# Tuning a minibinder against ribosomal RNA large subunit methyltransferase E

The target is ribosomal RNA large subunit methyltransferase E, a bacterial enzyme. The site combines a helical surface, where hydrophobic side chains sit beside charged ones, with neighbouring loops.

Target sequence: MAYHRKNHFKVYQVKDKFFLKAKEEGYRARSAYKLKEILEKFKIISTGFNVLDLGSAPGSFLQVISRIVGPSGKVIGIDLKKIEPFSGKEALKNITTYTGDVFDVNYLNQILGTQKFDTVTSDLMPNTTGIKFLDHDNSVDLNIAALKITRRHLKRGGSALFKIFNSNELRRFLFDAKKIFKDVKSIKPAAVRATSKEIYIVCIGYLGSSTYTCK

The starting design, a 91-residue minibinder: MSFFKYASYKKRAKLLEILQEFLEKYKNSSSPNPKDGEKYEYVLGEIMLAAKRGQPEEVDRIYKNAMKLKGLSPEAKKLVEEFYKQVKKLM

Every structure and binding outcome described here is computed rather than measured.

## Arg53Lys

Arg53, in the binder's second helix, forms salt bridges with target Asp137 and Glu169 but lies near the like-charged Arg172. How well does the design bind with lysine there? Probably about as well as before. Lys53 only grazes those acids, and binder Tyr9 leaves target Phe103, so these contacts seem dispensable here. Arginine stays.

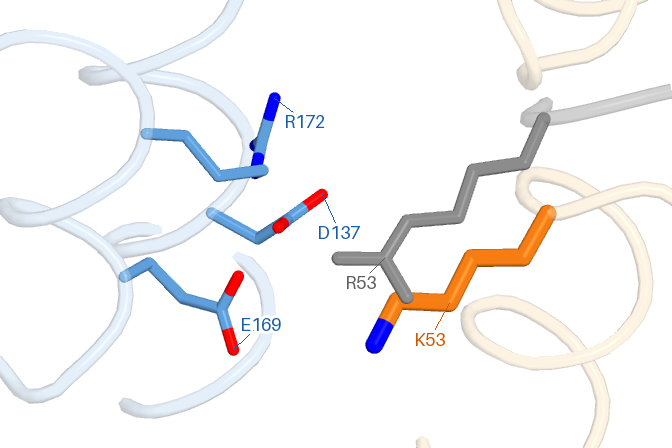
Arg53Lys beside target Asp137, Glu169 and Arg172, with the old side chain gray, the new one orange and target residues blue. Here and below, any dashes link polar atoms that lie close in one sampled model; the text counts only contacts that most of the models share.

## Glu41Tyr and Tyr42Phe

In the same helix, Glu41 brushes target Ile131 and Tyr42 rests on target Phe133. Would you expect these mutations to loosen the hold? No, the predicted hold is unchanged, and neither is kept. Both contacts persist, suggesting that Tyr42's hydroxyl adds little.

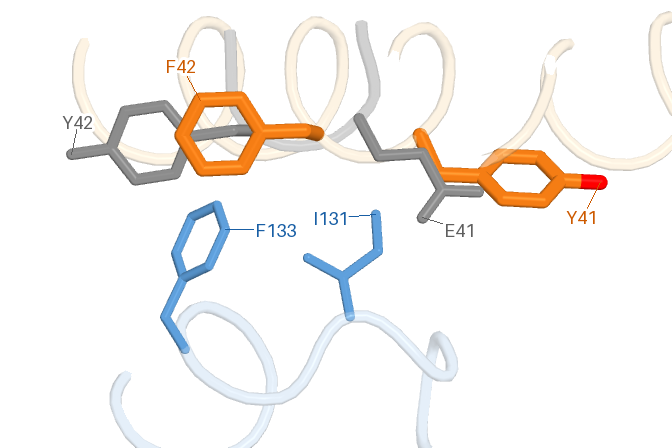
Glu41Tyr and Tyr42Phe with target Ile131 and Phe133.

## Met48Gly

Binder Met48 lies against target Leu134. Would a glycine variant bind less well than the best design so far? Yes, less well, by prediction. Glycine makes no lasting contact, and although binder Leu49 now meets Leu134, it apparently cannot replace the methionine. Glycine may also destabilize the helix.

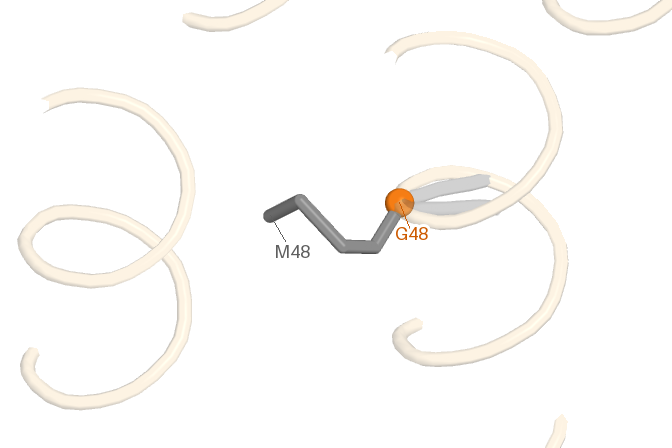
Met48Gly, with the old binder laid onto the new pose.

## Lys52Arg

Lys52, in the second helix, forms salt bridges with target Asp137 and Asp141 and hydrogen-bonds to Asn138. Which binds more strongly, this design or its arginine variant? The variant is predicted to, and becomes the best design so far.

Arg52 gives up the salt bridges but both hydrogen-bonds to and lies against Asn138, as suits its flat guanidinium group. The binder shifts, bringing its Met1 onto target Leu147, Arg151 and Asp176 while its Tyr9 leaves target Phe103. The gain may owe much to this repositioning.

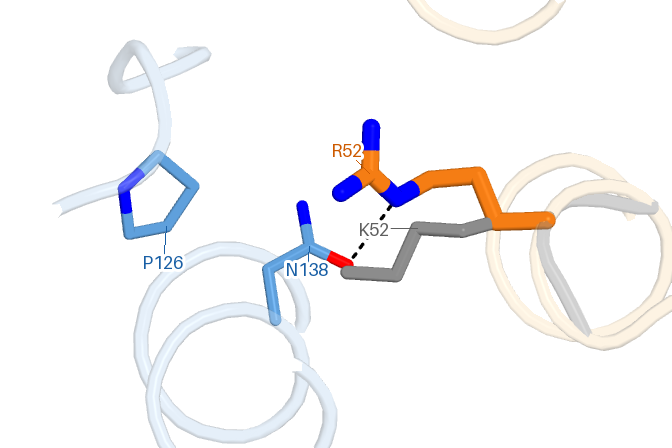
Lys52Arg with target Pro126 and Asn138, the old binder laid onto the new pose.

## Leu49His

Binder Leu49 sits against target Leu134 and Asp137. Should we expect histidine to boost binding? No, a decline is predicted. His49 keeps Asp137 and hydrogen-bonds to target Asp141 but loses Leu134. A polar ring seems a poor substitute for leucine's aliphatic fit.

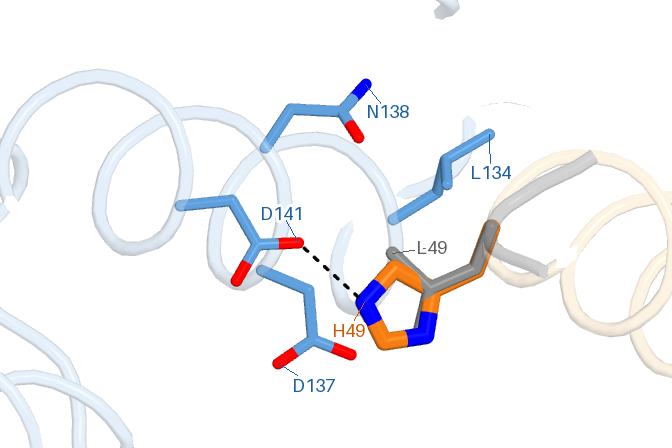
Leu49His with target Leu134, Asp137, Asn138 and Asp141.

## Gly45Asp

Gly45, in the second helix, skims target Ile131, Phe133 and Leu134. How well does the design bind with aspartate there? Probably far less well. No reliable pose emerges, but a plausible reason is that this hydrophobic patch leaves no room for a side chain.

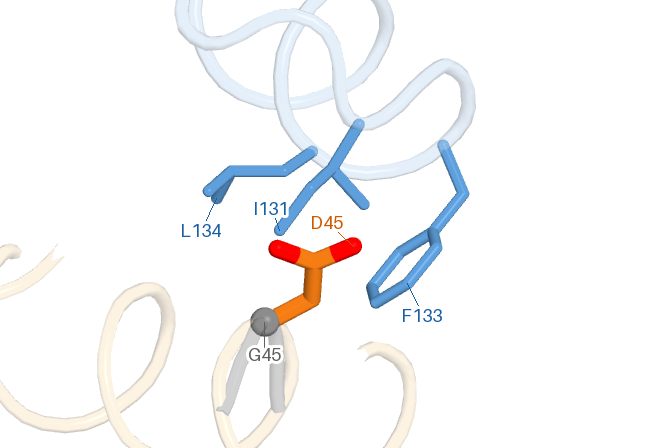
Gly45Asp laid onto the earlier pose, with target Ile131, Phe133 and Leu134.

## Leu16His

Leu16, in the binder's first helix, touches target Asn127. Would you expect histidine to loosen the hold? No, the modelled hold tightens, and the mutation is carried forward. His16 contacts target Asn127 and Thr129, and binder Gln20 gains a hydrogen bond to the Thr129 backbone, though binder Met1 leaves target Arg151. Histidine probably suits this polar loop better than leucine does.

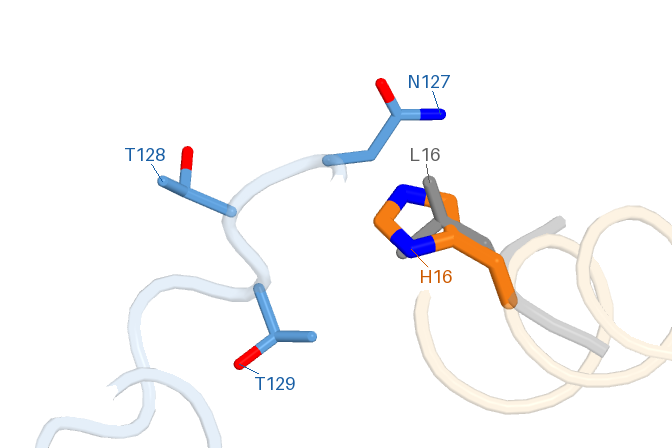
Leu16His with target Asn127, Thr128 and Thr129.

## Ser2Glu and Phe3Asn

In the binder's N-terminal loop, Ser2 touches target Ile144, while Phe3 has no consistent partner. Would this double variant bind less well? No, it is predicted to bind better, and both mutations are kept.

Glu2 makes a salt bridge with target Arg172 and a backbone hydrogen bond to Lys148, despite the nearby acidic Asp176; Asn3 merely brushes Lys148. Binder Tyr6 trades contacts with target Leu142 and Ala145 for a hydrogen bond to Asp141, which binder Phe4 leaves, and binder Arg12 meets target Phe103. The charge pairing may help, but neither mutation can be credited alone.

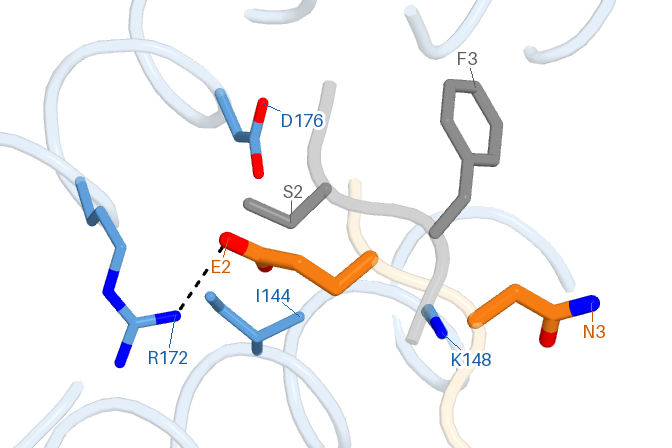
Ser2Glu and Phe3Asn with target Ile144, Lys148, Arg172 and Asp176.

## Glu2Asn and Gln20Asp

Binder Glu2 engages target Lys148 and Arg172, and binder Gln20 bonds to the backbone of target Thr129. Which binds more strongly, the double variant or the best design so far? The latter, by a wide predicted margin. Asn2 hardly reaches its neighbours, Asp20 loses contact, and binder Tyr6's hydrogen bond disappears. Asparagine lacks the charge for a salt bridge and aspartate lacks glutamine's donor group; either loss could matter.

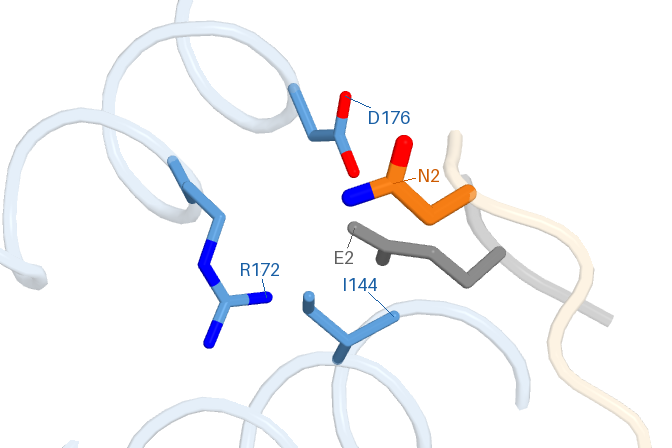
Glu2Asn with target Ile144, Arg172 and Asp176.

## Tyr6Phe

Tyr6, in the N-terminal loop, contacts target Phe103 and hydrogen-bonds to Asp141. Should removing its hydroxyl boost binding? No, expect a decline. Phe6 lies against target Asp141 and Leu142, and both it and binder Arg12 lose Phe103. The hydroxyl probably helps position this region.

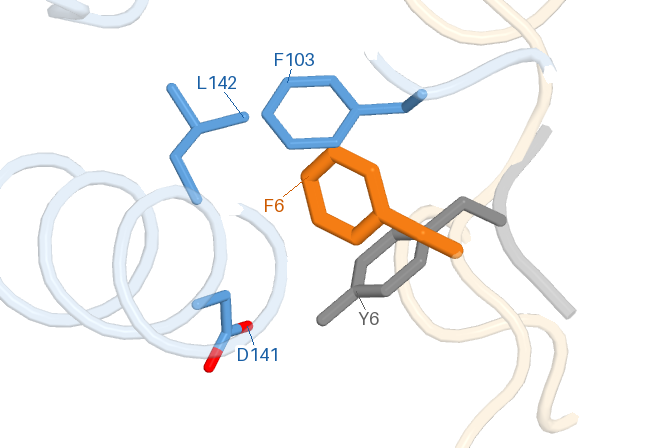
Tyr6Phe with target Phe103, Asp141 and Leu142.

## Tyr42Val

Binder Tyr42 rests on target Phe133. How well does the design bind with the smaller valine? Probably about as well, so tyrosine stays. Val42 scarcely reaches Phe133, suggesting that a ring is optional here.

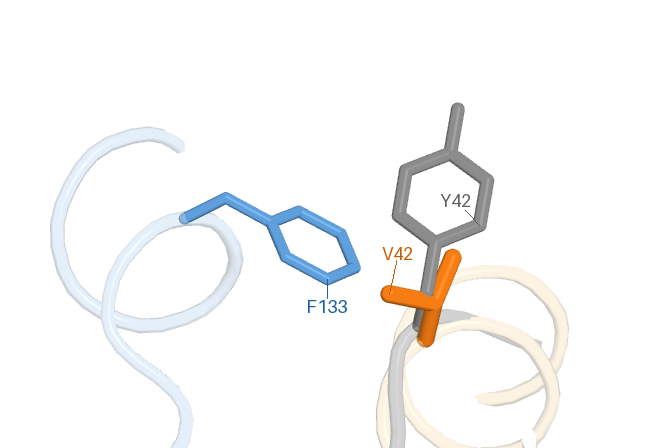
Tyr42Val with target Phe133.

## Glu46Lys

Glu46, one helical turn along, also lies against target Phe133. Would you expect reversing its charge to loosen the hold? No, the computed hold is unchanged, and glutamate stays. Lys46 makes the same contact, probably through the methylene groups both residues offer.

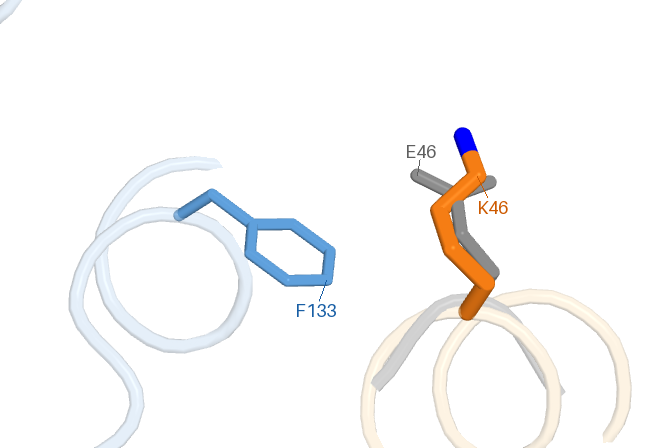
Glu46Lys with target Phe133.

## Leu19Ile

Leu19, in the first helix, contacts target Thr129 and Ile131. Would the isoleucine variant bind less well? No, about as well by prediction, and it is not kept. Ile19 retains only Ile131, which binder Glu41 now also meets, perhaps compensating.

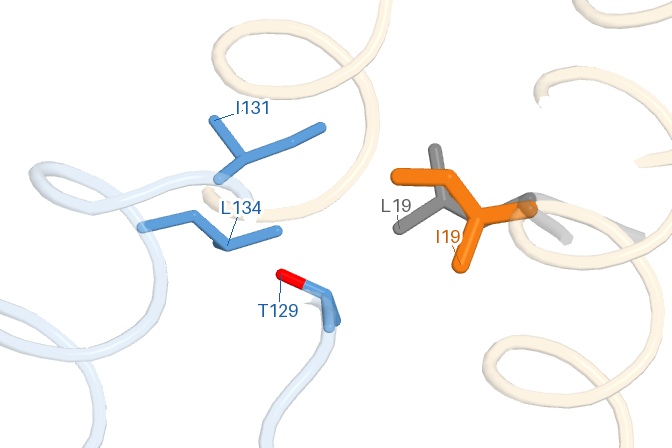
Leu19Ile with target Thr129, Ile131 and Leu134.

## Leu44Ile

Leu44, in the second helix, has no stable target contact. Which binds more strongly, the leucine or the isoleucine version? Neither; the predictions look equivalent, and leucine stays. Ile44 just grazes target Ile131, probably too lightly to matter.

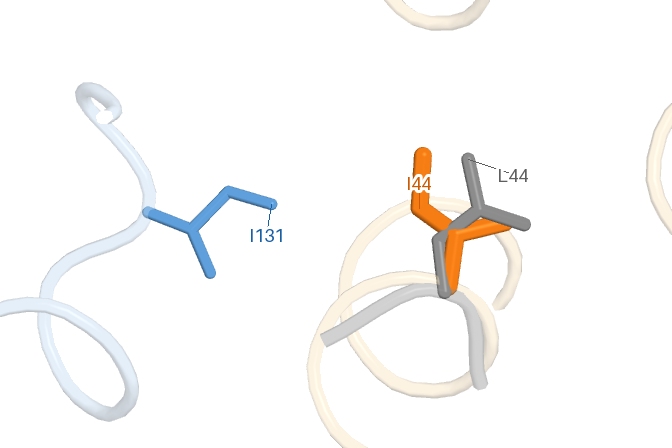
Leu44Ile with target Ile131.

## Leu49Trp

Binder Leu49 still sits against target Leu134 and Asp137. Should tryptophan's larger surface boost binding? No, a decline is predicted. Trp49 keeps both contacts and hydrogen-bonds to Asp137, but binder Met1 loses target Leu147 and Asp176, and binder Glu2 loses its bond to target Lys148. Accommodating the ring may pull the N-terminus away.

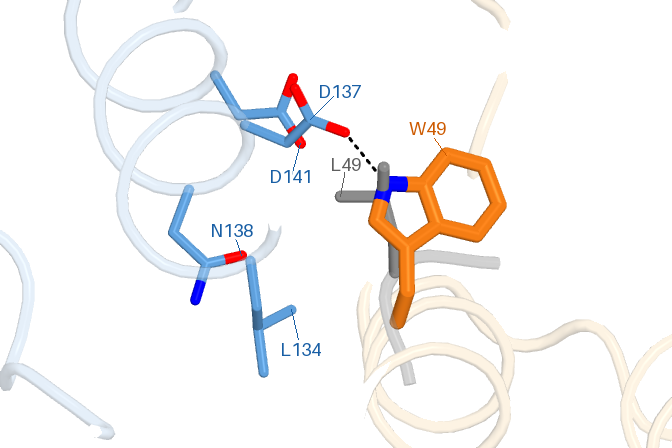
Leu49Trp with target Leu134, Asp137, Asn138 and Asp141.

## Met1Tyr

Binder Met1 nestles among target Ile144, Leu147, Lys148, Arg151 and Asp176. How well does the design bind with tyrosine there? Probably less well. Tyr1 keeps only Lys148, and binder Tyr6 and Gln20 lose their hydrogen bonds. A rigid ring seemingly cannot follow this surface as flexible methionine does.

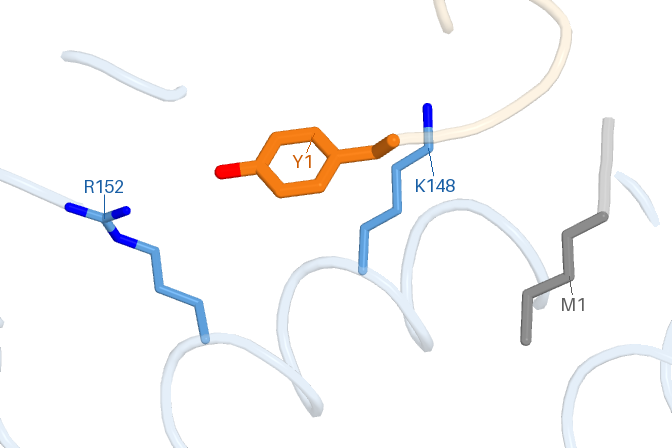
Met1Tyr with target Lys148 and Arg152, the old binder laid onto the new pose.

## Tyr9Ala and Leu23Lys

In the first helix, Tyr9 touches target Leu80 and Leu23 touches target Ile131. Would you expect these mutations to loosen the hold? No, the predicted hold is unchanged, and neither is kept. Ala9 only brushes target Leu80 and Asp101, while Lys23 retains Ile131 and hydrogen-bonds to the backbone of target Thr129. A loss and a gain may cancel, or both may be minor.

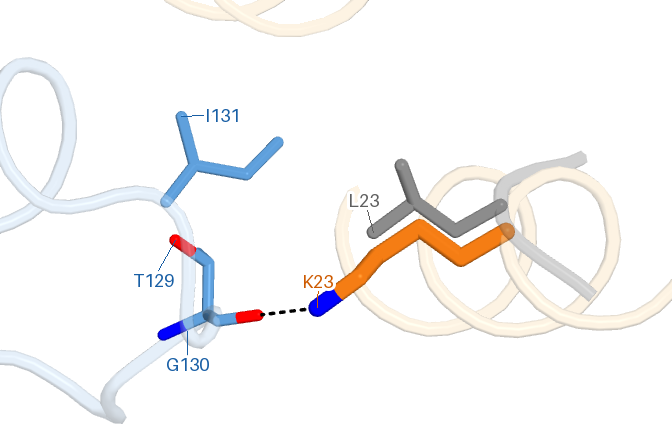
Leu23Lys with target Thr129, Gly130 and Ile131.

## Gly45Leu

Binder Gly45 faces the target's hydrophobic Ile131, Phe133 and Leu134. Would a leucine variant bind less well? Yes, far less well by prediction, with no dependable pose. Since hydrophobic leucine fares as poorly as aspartate, crowding is the likelier explanation than charge.

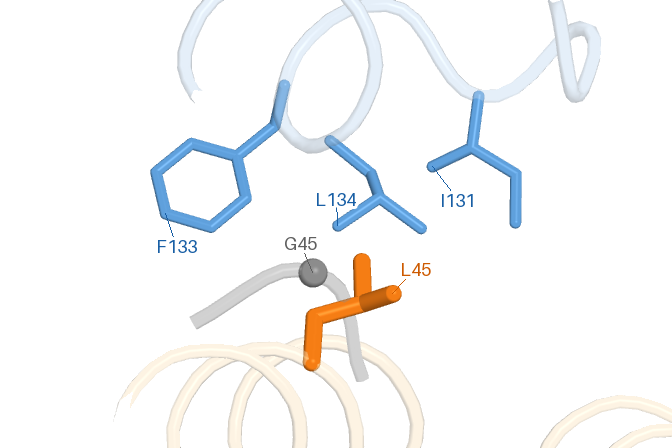
Gly45Leu with target Ile131, Phe133 and Leu134.

## What this target wants from a binder

The overall best design carries Ser2Glu, Phe3Asn, Leu16His and Lys52Arg. It is predicted to bind far better than the starting design, with a confidently modelled interface.

Final sequence: MENFKYASYKKRAKLHEILQEFLEKYKNSSSPNPKDGEKYEYVLGEIMLAARRGQPEEVDRIYKNAMKLKGLSPEAKKLVEEFYKQVKKLM

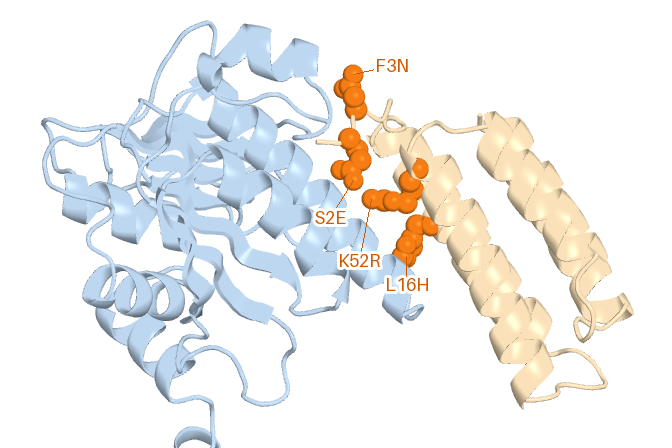
The final complex, with the target pale blue, the binder pale orange and side chains that differ from the start as orange spheres.

In the binder's second helix, the predictions favor a close fit around target Leu134: glycine at 45, methionine at 48 and leucine at 49, with arginine at 52 meeting target Asn138. In the N-terminal loop, they favor flexible Met1 and Tyr6 with its hydroxyl toward target Asp141. In the first helix, they favor polar His16 against the target loop. Glu2 facing target Arg172 and Gln20 facing target Thr129 also look useful, though both were changed only in pairs.

Binder positions 9, 19, 23, 41, 42, 44, 46 and 53 tolerate the substitutions tried, without predicted gain. The predictions argue against adding a side chain at 45, removing one at 48, putting rings at 1 or 49, or dropping the hydroxyl at 6.